# Side-chain replacements in a nanobody against a Bacteroidota viral A-type inclusion protein

The target, a viral A-type inclusion protein from Bacteroidota, has the sequence: MTKGLRTSLLILMLTLFVSVSHSQESGEEPNKMISVMASHDEVMNDMPKLSKLINKLTTRANASYKKEKYELAIKNLKAANQSMVSWMENFSERFDADEMMKGKQLTEEKKKWLLEEEKKIALLKEEIDLSISQAERILNN

The starting binder, a nanobody (VHH), has the sequence: QLQLVESGGGLVQAGGSMRLSCAASRNVDSYLVGWHRQAPGKQRELVAKILRGMTKYADSVKGRFTISRDNTKNTVYLQMNSLKVEDTAVYYCAADVASDGYDYWGQGTQVTVSS

Computed backbone of the complex, before any changes:
């Protein structure tokens, strides 16, 4: 686990955010890209938990005559994981590394794309949170 | 355009039960759908939400309220049991659609719980 890397990225994101705030309303897109990348980091922090929950639920399903609820929770966790993979693949087709990490200016078309992606990552976060909540509820019963 | 229409509100005695319906103009399986409520003089608050059968509840309603979906009718339900006077509010159905960039809201349905 590269905890130092996450700390460095967080510090960099905070520095860029402060700089953007100092510049005022000059670029909502820099604030928005920073926010989207922060949301990505939050989602990535949840991925090990999805994997652990899938493993626990799989063990319970294999040992239980009431396996349907476990299998449903597993399906939803796997769907959430696939949604994350798909989001990152599509996001990387739309934006290059300089745009994501170095504040490169976006074209007007890419500003519209960023609005779309902001909504997509927000829904992905909800899907992940809901799938974890469902799994934990089922495991505690 | 997604249209949401709430129904099922009314007067109910404390301790009673009531089911609200949110009829959608199209399939909402891929939407985050939520029930919200606004009591007089208070801010609107989330009550429950559902995405593909996965649910989450506000602490104040856990164990008493159940959100569910019937995809054959494009309808999301809120079953409210063990109602309390403090559940009195206008209840709104809302959906979140990533591709549109907007929230969709119904007109609301009044729920009044008498003691």
């Amino acid at each position: 686990m590269t905890k130092g890397l996450r700390t460095s990225l967080l510090i960099l994101m905070l520095t860029l955010f402060v700089s953007v705030s100092h510049s005022q309303e000059s670029g909502e897109e820099p604030n928005k890209m920073i926010s989207v990348m922060a949301s990505h980091d939050e989602v990535m922090n949840d991925m090990p938990k999805l994997s652990k929950l899938i493993n626990k639920l799989t063990t319970r399903a294999n040992a239980s005559y009431k396996k349907e609820k476990y299998e449903l929770a597993i399906k939803n966790l796997k769907a959430a994981n696939q949604s994350m993979v798909s989001w990152m693949e599509n996001f990387s087709e739309r934006f290059d590394a300089d745009e994501m990490m170095k504040g490169k200016q976006l074209t007007e078309e890419k500003k519209k794309w960023l609005l779309e992606e902001e909504k997509k990552i927000a829904l992905l976060k909800e899907e992940i949170d809901l799938s974890i909540s469902q799994a934990e509820r089922i495991l505690n019963n | 355009q997604l249209q949401l229409v709430e129904s099922g509100g009314g007067l109910v005695q404390a301790g009673g039960s009531m089911r609200l319906s949110c009829a959608a103009s199209r399939n909402v399986d891929s939407y985050l759908v939520g029930w919200h409520r606004q009591a007089p003089g208070k801010q609107r608050e989330l009550v429950a939400k559902i995405l593909r059968g996965m649910t989450k509840y506000a602490d104040s309603v856990k164990g008493r309220f159940t959100i569910s979906r019937d995809n054959t009718k494009n309808t999301v339900y809120l079953q409210m049991n063990s109602l309390k006077v403090e559940d009195t509010a206008v209840y709104y159905c809302a959906a979140d659609v990533a591709s549109d960039g907007y929230d969709y809201w119904g007109q609301g349905t009044q729920v009044t719980v008498s003691s």

Residues are numbered sequentially along each chain, without an antibody numbering scheme. The site is largely helical, and the starting nanobody meets it mainly through CDR2. Binder Lys49 and Arg52 form salt bridges with target Glu126 and Glu127, respectively. Binder Lys49, Leu51 and Met54 gather around target Leu130. Binder Leu32 in CDR1 rests against target Glu126, and binder Ala98 in CDR3 against target Lys119.

All structures and binding outcomes described here come from computation rather than experiment. Each variant is made from the best design so far and compared with it.

## 1. R52S

The CDR2 replacement R52S ranks worse than the starting design. Binder Arg52 lies against target Glu127 and pairs with its charge, whereas serine only grazes target Asn76. Losing the salt bridge is the likely cost, and arginine stays.

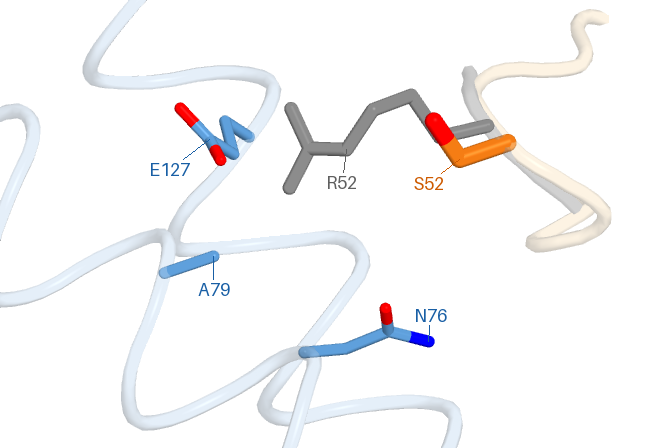
R52S near target Asn76, Ala79 and Glu127, with the old side chain in gray, the new one in orange and target residues in blue. Throughout, dashed lines are the polar contacts of just the one model drawn; the description keeps to bonds found in a majority of the models.

## 2. L51H

With L51H, also in CDR2, the nanobody is far less likely to bind, by the model. Binder Leu51 sits against target Glu127 and Leu130, but the histidine variant cannot be placed reliably on the target. A polar ring probably suits this spot less well than an aliphatic side chain.

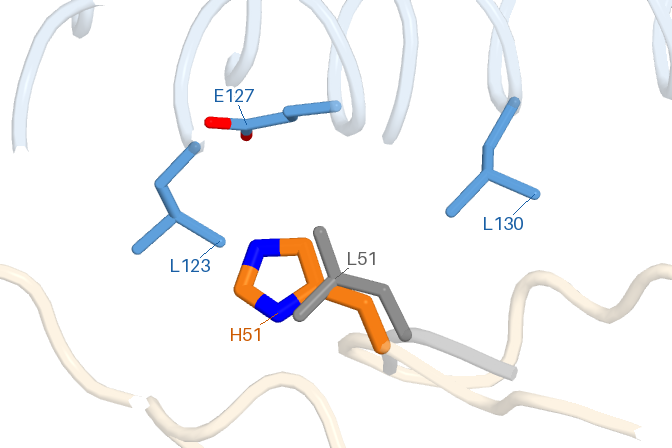
L51H with target Leu123, Glu127 and Leu130.

## 3. M54F

M54F ranks far worse. Binder Met54, in CDR2, fits against target Asn76, Leu130 and Ser131, and phenylalanine leaves the complex without a dependable arrangement. Both residues are hydrophobic, which suggests that methionine's slender, flexible shape matters as well.

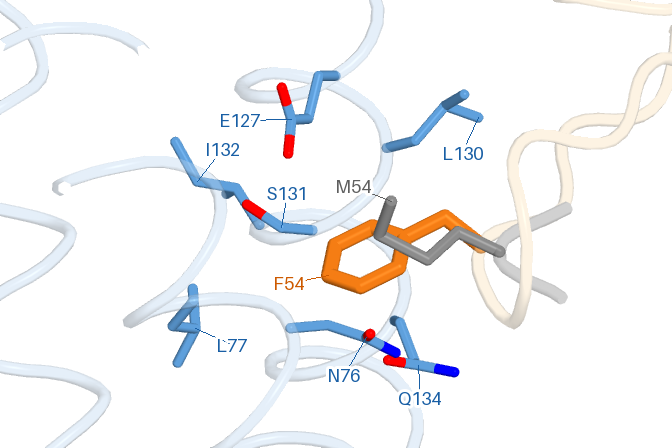
M54F laid onto the earlier design's pose, with target Asn76, Leu77, Glu127, Leu130, Ser131, Ile132 and Gln134.

## 4. D96V

In CDR3, D96V ranks better and becomes the best design so far. Neither aspartate nor valine makes a consistent contact with the target here, although binder Leu32 now rests on target Leu123. Removing a negative charge may ease the approach to an acidic surface, but direct contacts at position 96 do not explain the gain.

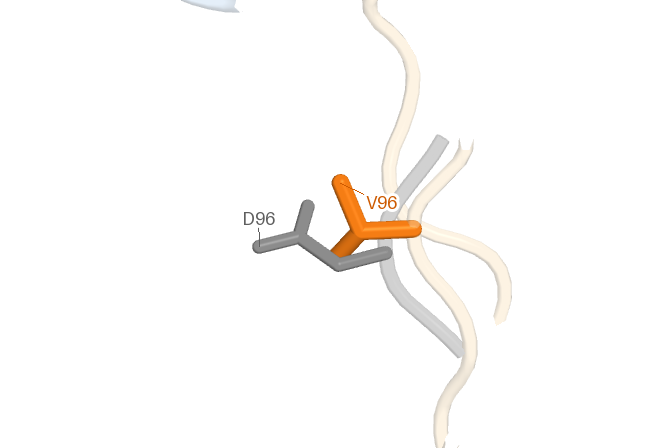
D96V, with no target residue close enough to be drawn.

## 5. M54A

The model rates M54A far less likely to bind. Alanine removes most of the side chain that meets target Asn76, Leu130 and Ser131, and no trustworthy pose emerges. Taken with the phenylalanine result, this suggests that binder position 54 needs both reach and a suitable shape.

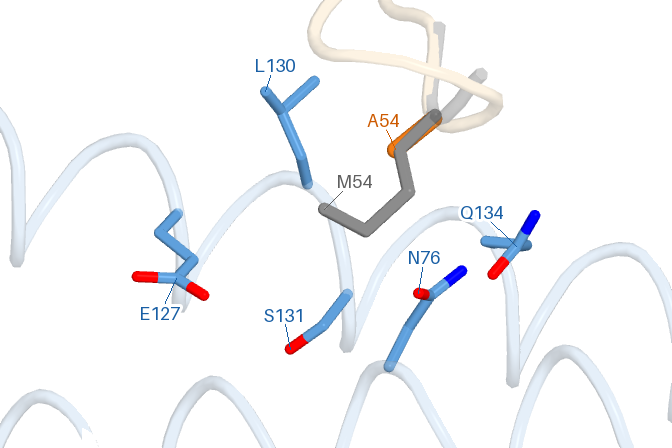
M54A laid onto the earlier design's pose, with target Asn76, Glu127, Leu130, Ser131 and Gln134.

## 6. L51R

L51R ranks far worse, so leucine is retained. Arginine could in principle pair with target Glu127, which binder Leu51 touches, yet the model finds no convincing placement. As with histidine, the likely problem is the loss of a compact nonpolar partner for target Leu130.

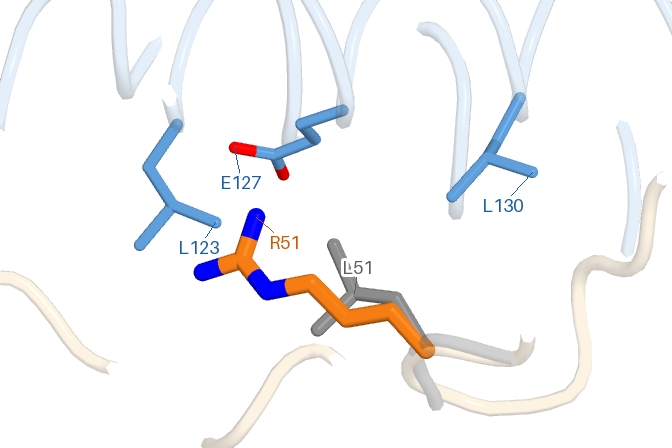
L51R laid onto the earlier design's pose, with target Leu123, Glu127 and Leu130.

## 7. M54R/K56R

The double CDR2 replacement M54R/K56R ranks far worse and is dropped. Beforehand, binder Met54 contacts target Asn76, Leu130 and Ser131, while binder Lys56 forms a salt bridge with target Asp129. Afterwards, the pose is too uncertain to interpret. K56R preserves the charge and position 54 has already proved sensitive, so M54R is the likelier cause, though this variant does not separate them.

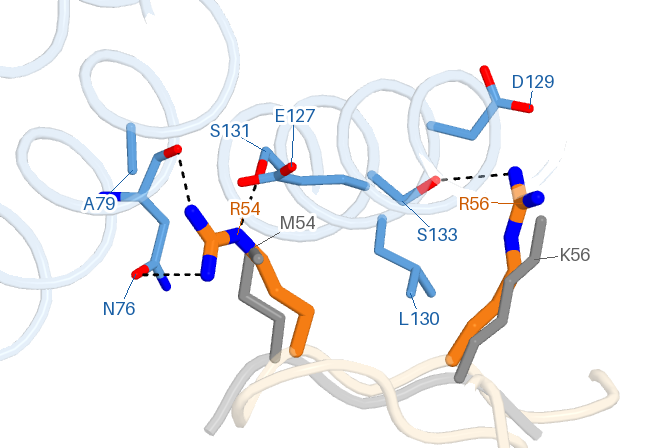
M54R/K56R with target Asn76, Ala79, Glu127, Asp129, Leu130, Ser131 and Ser133.

## 8. T55Y/K56H

T55Y/K56H makes binding more likely, by the model, and both CDR2 replacements join D96V in the best design so far. Binder Thr55 only brushes target Leu130 and Arg137, whereas Tyr55 lies against that arginine and forms a backbone hydrogen bond with it. Binder His56 gives up lysine's salt bridge to target Asp129 and has just a glancing contact with target Leu130.

An aromatic ring offers arginine a broad surface, which may outweigh the lost charge pair. Because the replacements arrive together, neither can be credited alone.

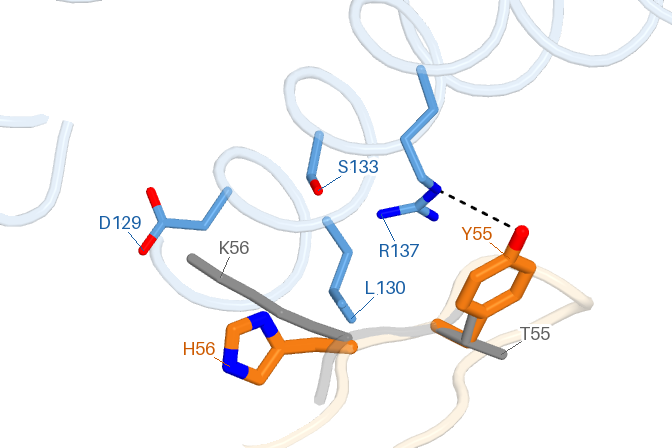
T55Y/K56H with target Asp129, Leu130, Ser133 and Arg137.

## 9. L51W/M54T

Combining L51W and M54T gives a variant that ranks far worse. Binder Leu51 and Met54 both contact target Leu130, with the methionine now also reaching target Gln134, but the variant has no reliable bound arrangement. Bulky tryptophan may crowd one position while short threonine underfills the other. Either would be consistent with the earlier losses at these positions.

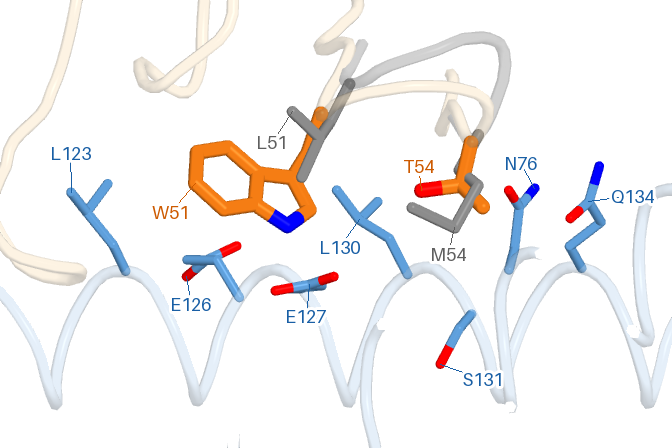
L51W/M54T with target Asn76, Leu123, Glu126, Glu127, Leu130, Ser131 and Gln134.

## 10. K49V/V96K

K49V/V96K is predicted to be far less likely to bind and is not kept. In CDR2, binder Val49 meets target Leu130 but cannot maintain lysine's salt bridge with target Glu126. In CDR3, binder Lys96 takes over that pairing and lies against target Leu123, which valine only skims. A salt bridge to the same glutamate therefore seems insufficient: its geometry may matter, or a charge at position 96 may carry its own cost.

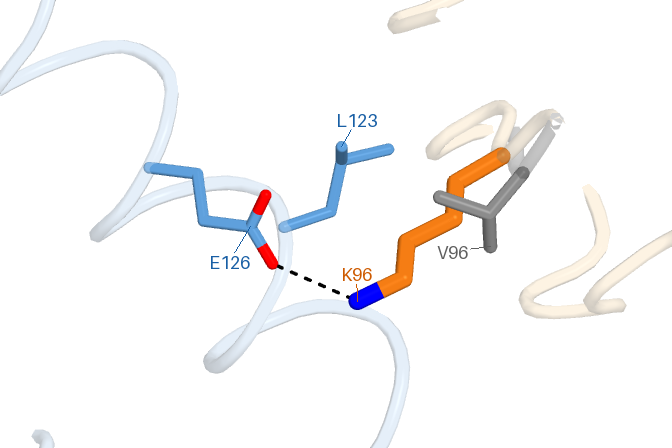
The V96K replacement with target Leu123 and Glu126.

## 11. A98L

A98L, in CDR3, ranks better and is carried forward. Binder Ala98 contacts target Lys120 and Leu123, whereas the longer leucine rests on target Glu127, and the nanobody shifts. Binder Arg52 gains backbone and side-chain hydrogen bonding with target Asn76, and binder Gly53 gains a backbone hydrogen bond with target Gln134. Binder Leu32 loses its contact with target Leu123. The benefit may thus come partly from reseating CDR2, beyond the leucine's own packing.

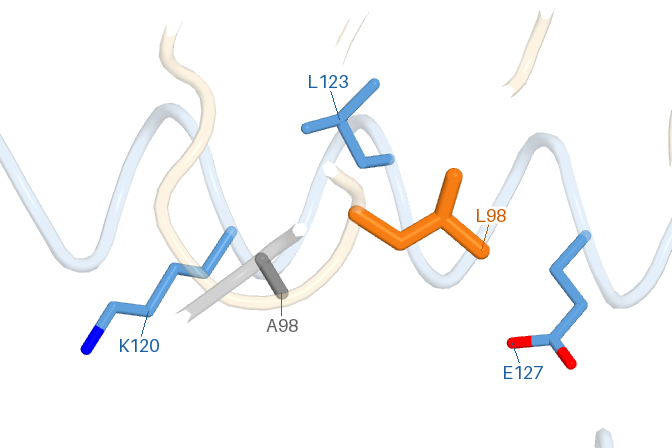
A98L with target Lys120, Leu123 and Glu127.

## 12. A94I

A94I leaves the ranking essentially unchanged and is not adopted. The pose moves, but neither alanine nor isoleucine at this CDR3 position holds a steady contact with the target, which may explain why the added bulk matters so little.

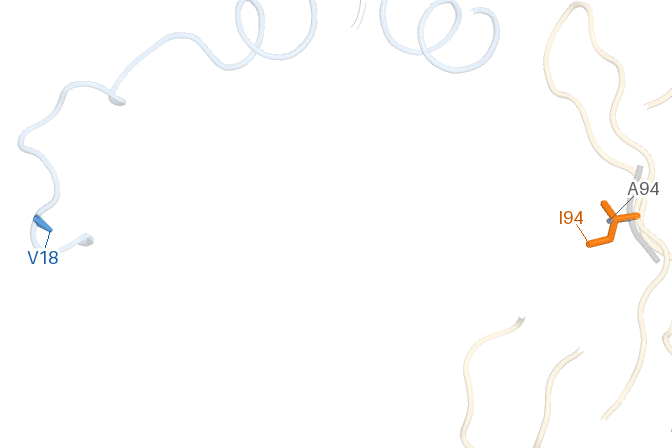
A94I with target Val18.

## 13. K49A

K49A ranks worse, and lysine stays. The salt bridge from binder Lys49 to target Glu126 disappears, alanine makes no lasting contact in its place, and the nanobody changes position. This single replacement isolates a contribution from the lysine, most plausibly its charge pairing.

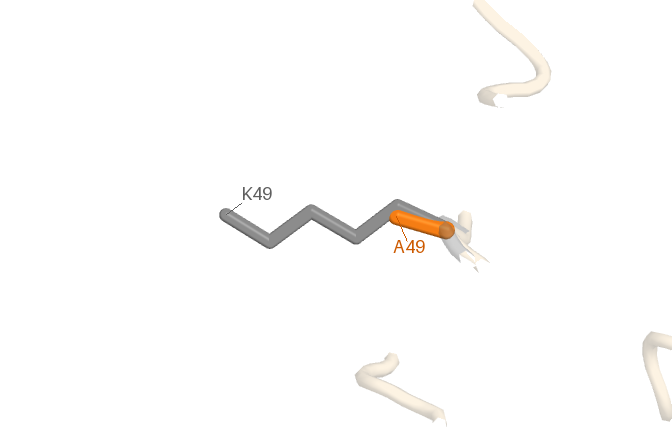
K49A, with the old binder laid onto the new pose and no target residue close enough to be drawn.

## 14. V96I

By the model, V96I is about as likely to bind as the best design so far. Binder Val96 by now sits against target Leu123, and isoleucine does the same despite a shift in pose. Either branched hydrophobic side chain appears adequate, and valine is retained.

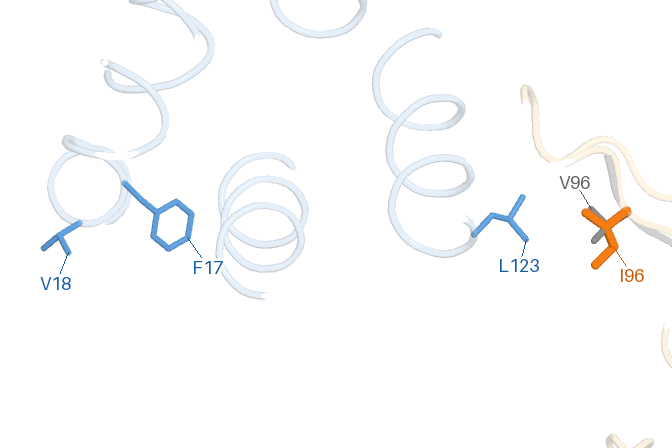
V96I with target Phe17, Val18 and Leu123.

## 15. R52N/Y55T

R52N/Y55T ranks far worse. Binder Asn52 keeps the backbone hydrogen bond with target Asn76, but loses arginine's other hydrogen bond to that residue and its salt bridge with target Glu127. Binder Thr55 likewise keeps the backbone bond with target Arg137 but lacks tyrosine's packing. The pose shifts, and binder Gly53 loses its bond to target Gln134.

The remaining backbone bonds seem unable to compensate for the missing side-chain interactions, although the loss cannot be apportioned between the replacements.

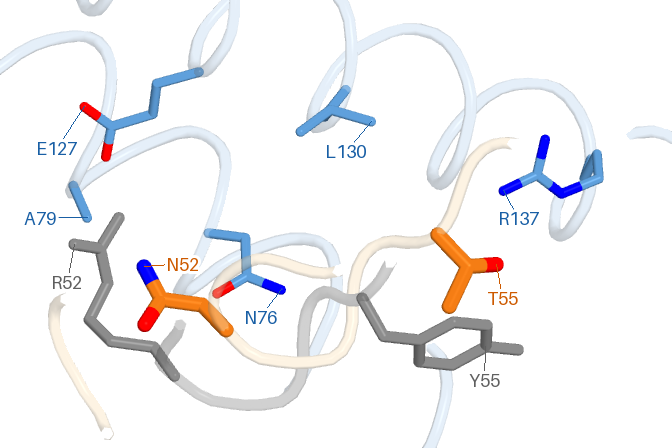
R52N/Y55T with target Asn76, Ala79, Glu127, Leu130 and Arg137.

## 16. S99Q

S99Q ranks about the same, so serine remains. At this CDR3 position, both serine and glutamine make only marginal contact with target Lys120, as expected for a residue at the edge of the interface.

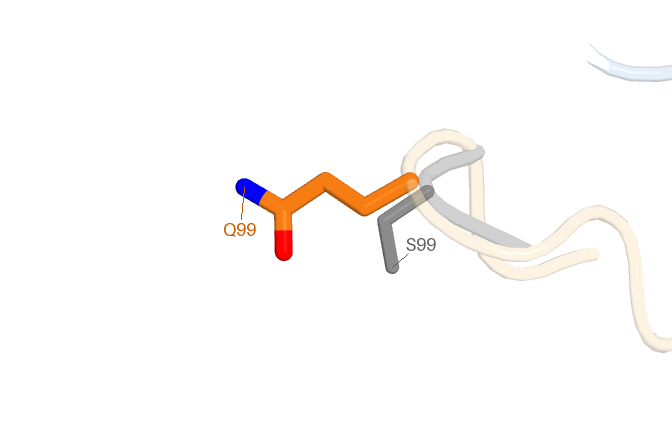
S99Q, with no target residue close enough to be drawn.

## The resulting design and the target's preferences

The best design overall carries T55Y/K56H/D96V/A98L. It ranks far better than the start, and its interface is predicted with confidence.

Its sequence is: QLQLVESGGGLVQAGGSMRLSCAASRNVDSYLVGWHRQAPGKQRELVAKILRGMYHYADSVKGRFTISRDNTKNTVYLQMNSLKVEDTAVYYCAAVVLSDGYDYWGQGTQVTVSS

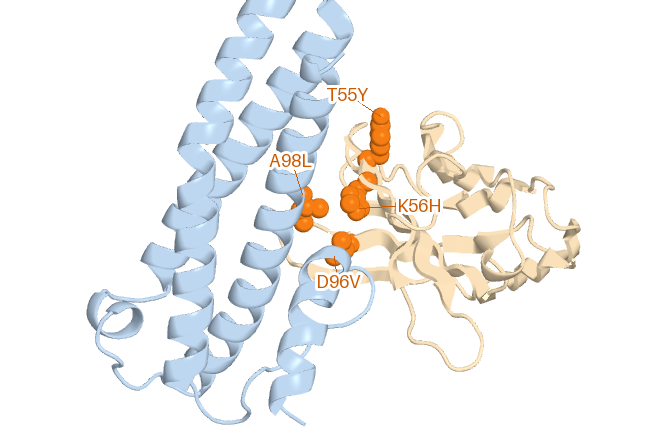
The whole final complex, with the target in pale blue, the binder in pale orange and side chains that differ from the start as orange spheres.

The predictions favor a binder whose CDR2 covers target Leu130 with well-fitted nonpolar side chains, leucine at position 51 and methionine at 54. Every variant that alters either ranks far worse, which argues against aromatic or charged residues at both and short ones at 54. Beside this patch, the model prefers long, positively charged side chains, with binder Lys49 facing target Glu126 and binder Arg52 engaging target Glu127 and Asn76. Short neutral replacements there are disfavored, as is moving the lysine to position 96.

The favored design also sets binder Tyr55, introduced together with His56, against target Arg137, and has a backbone hydrogen bond between binder Gly53 and target Gln134. In CDR3, the predictions favor valine or isoleucine at 96, near target Leu123, and leucine at 98, against target Glu127. Aspartate at 96 is best avoided, while the larger side chains tried at binder positions 94 and 99 bring no predicted advantage.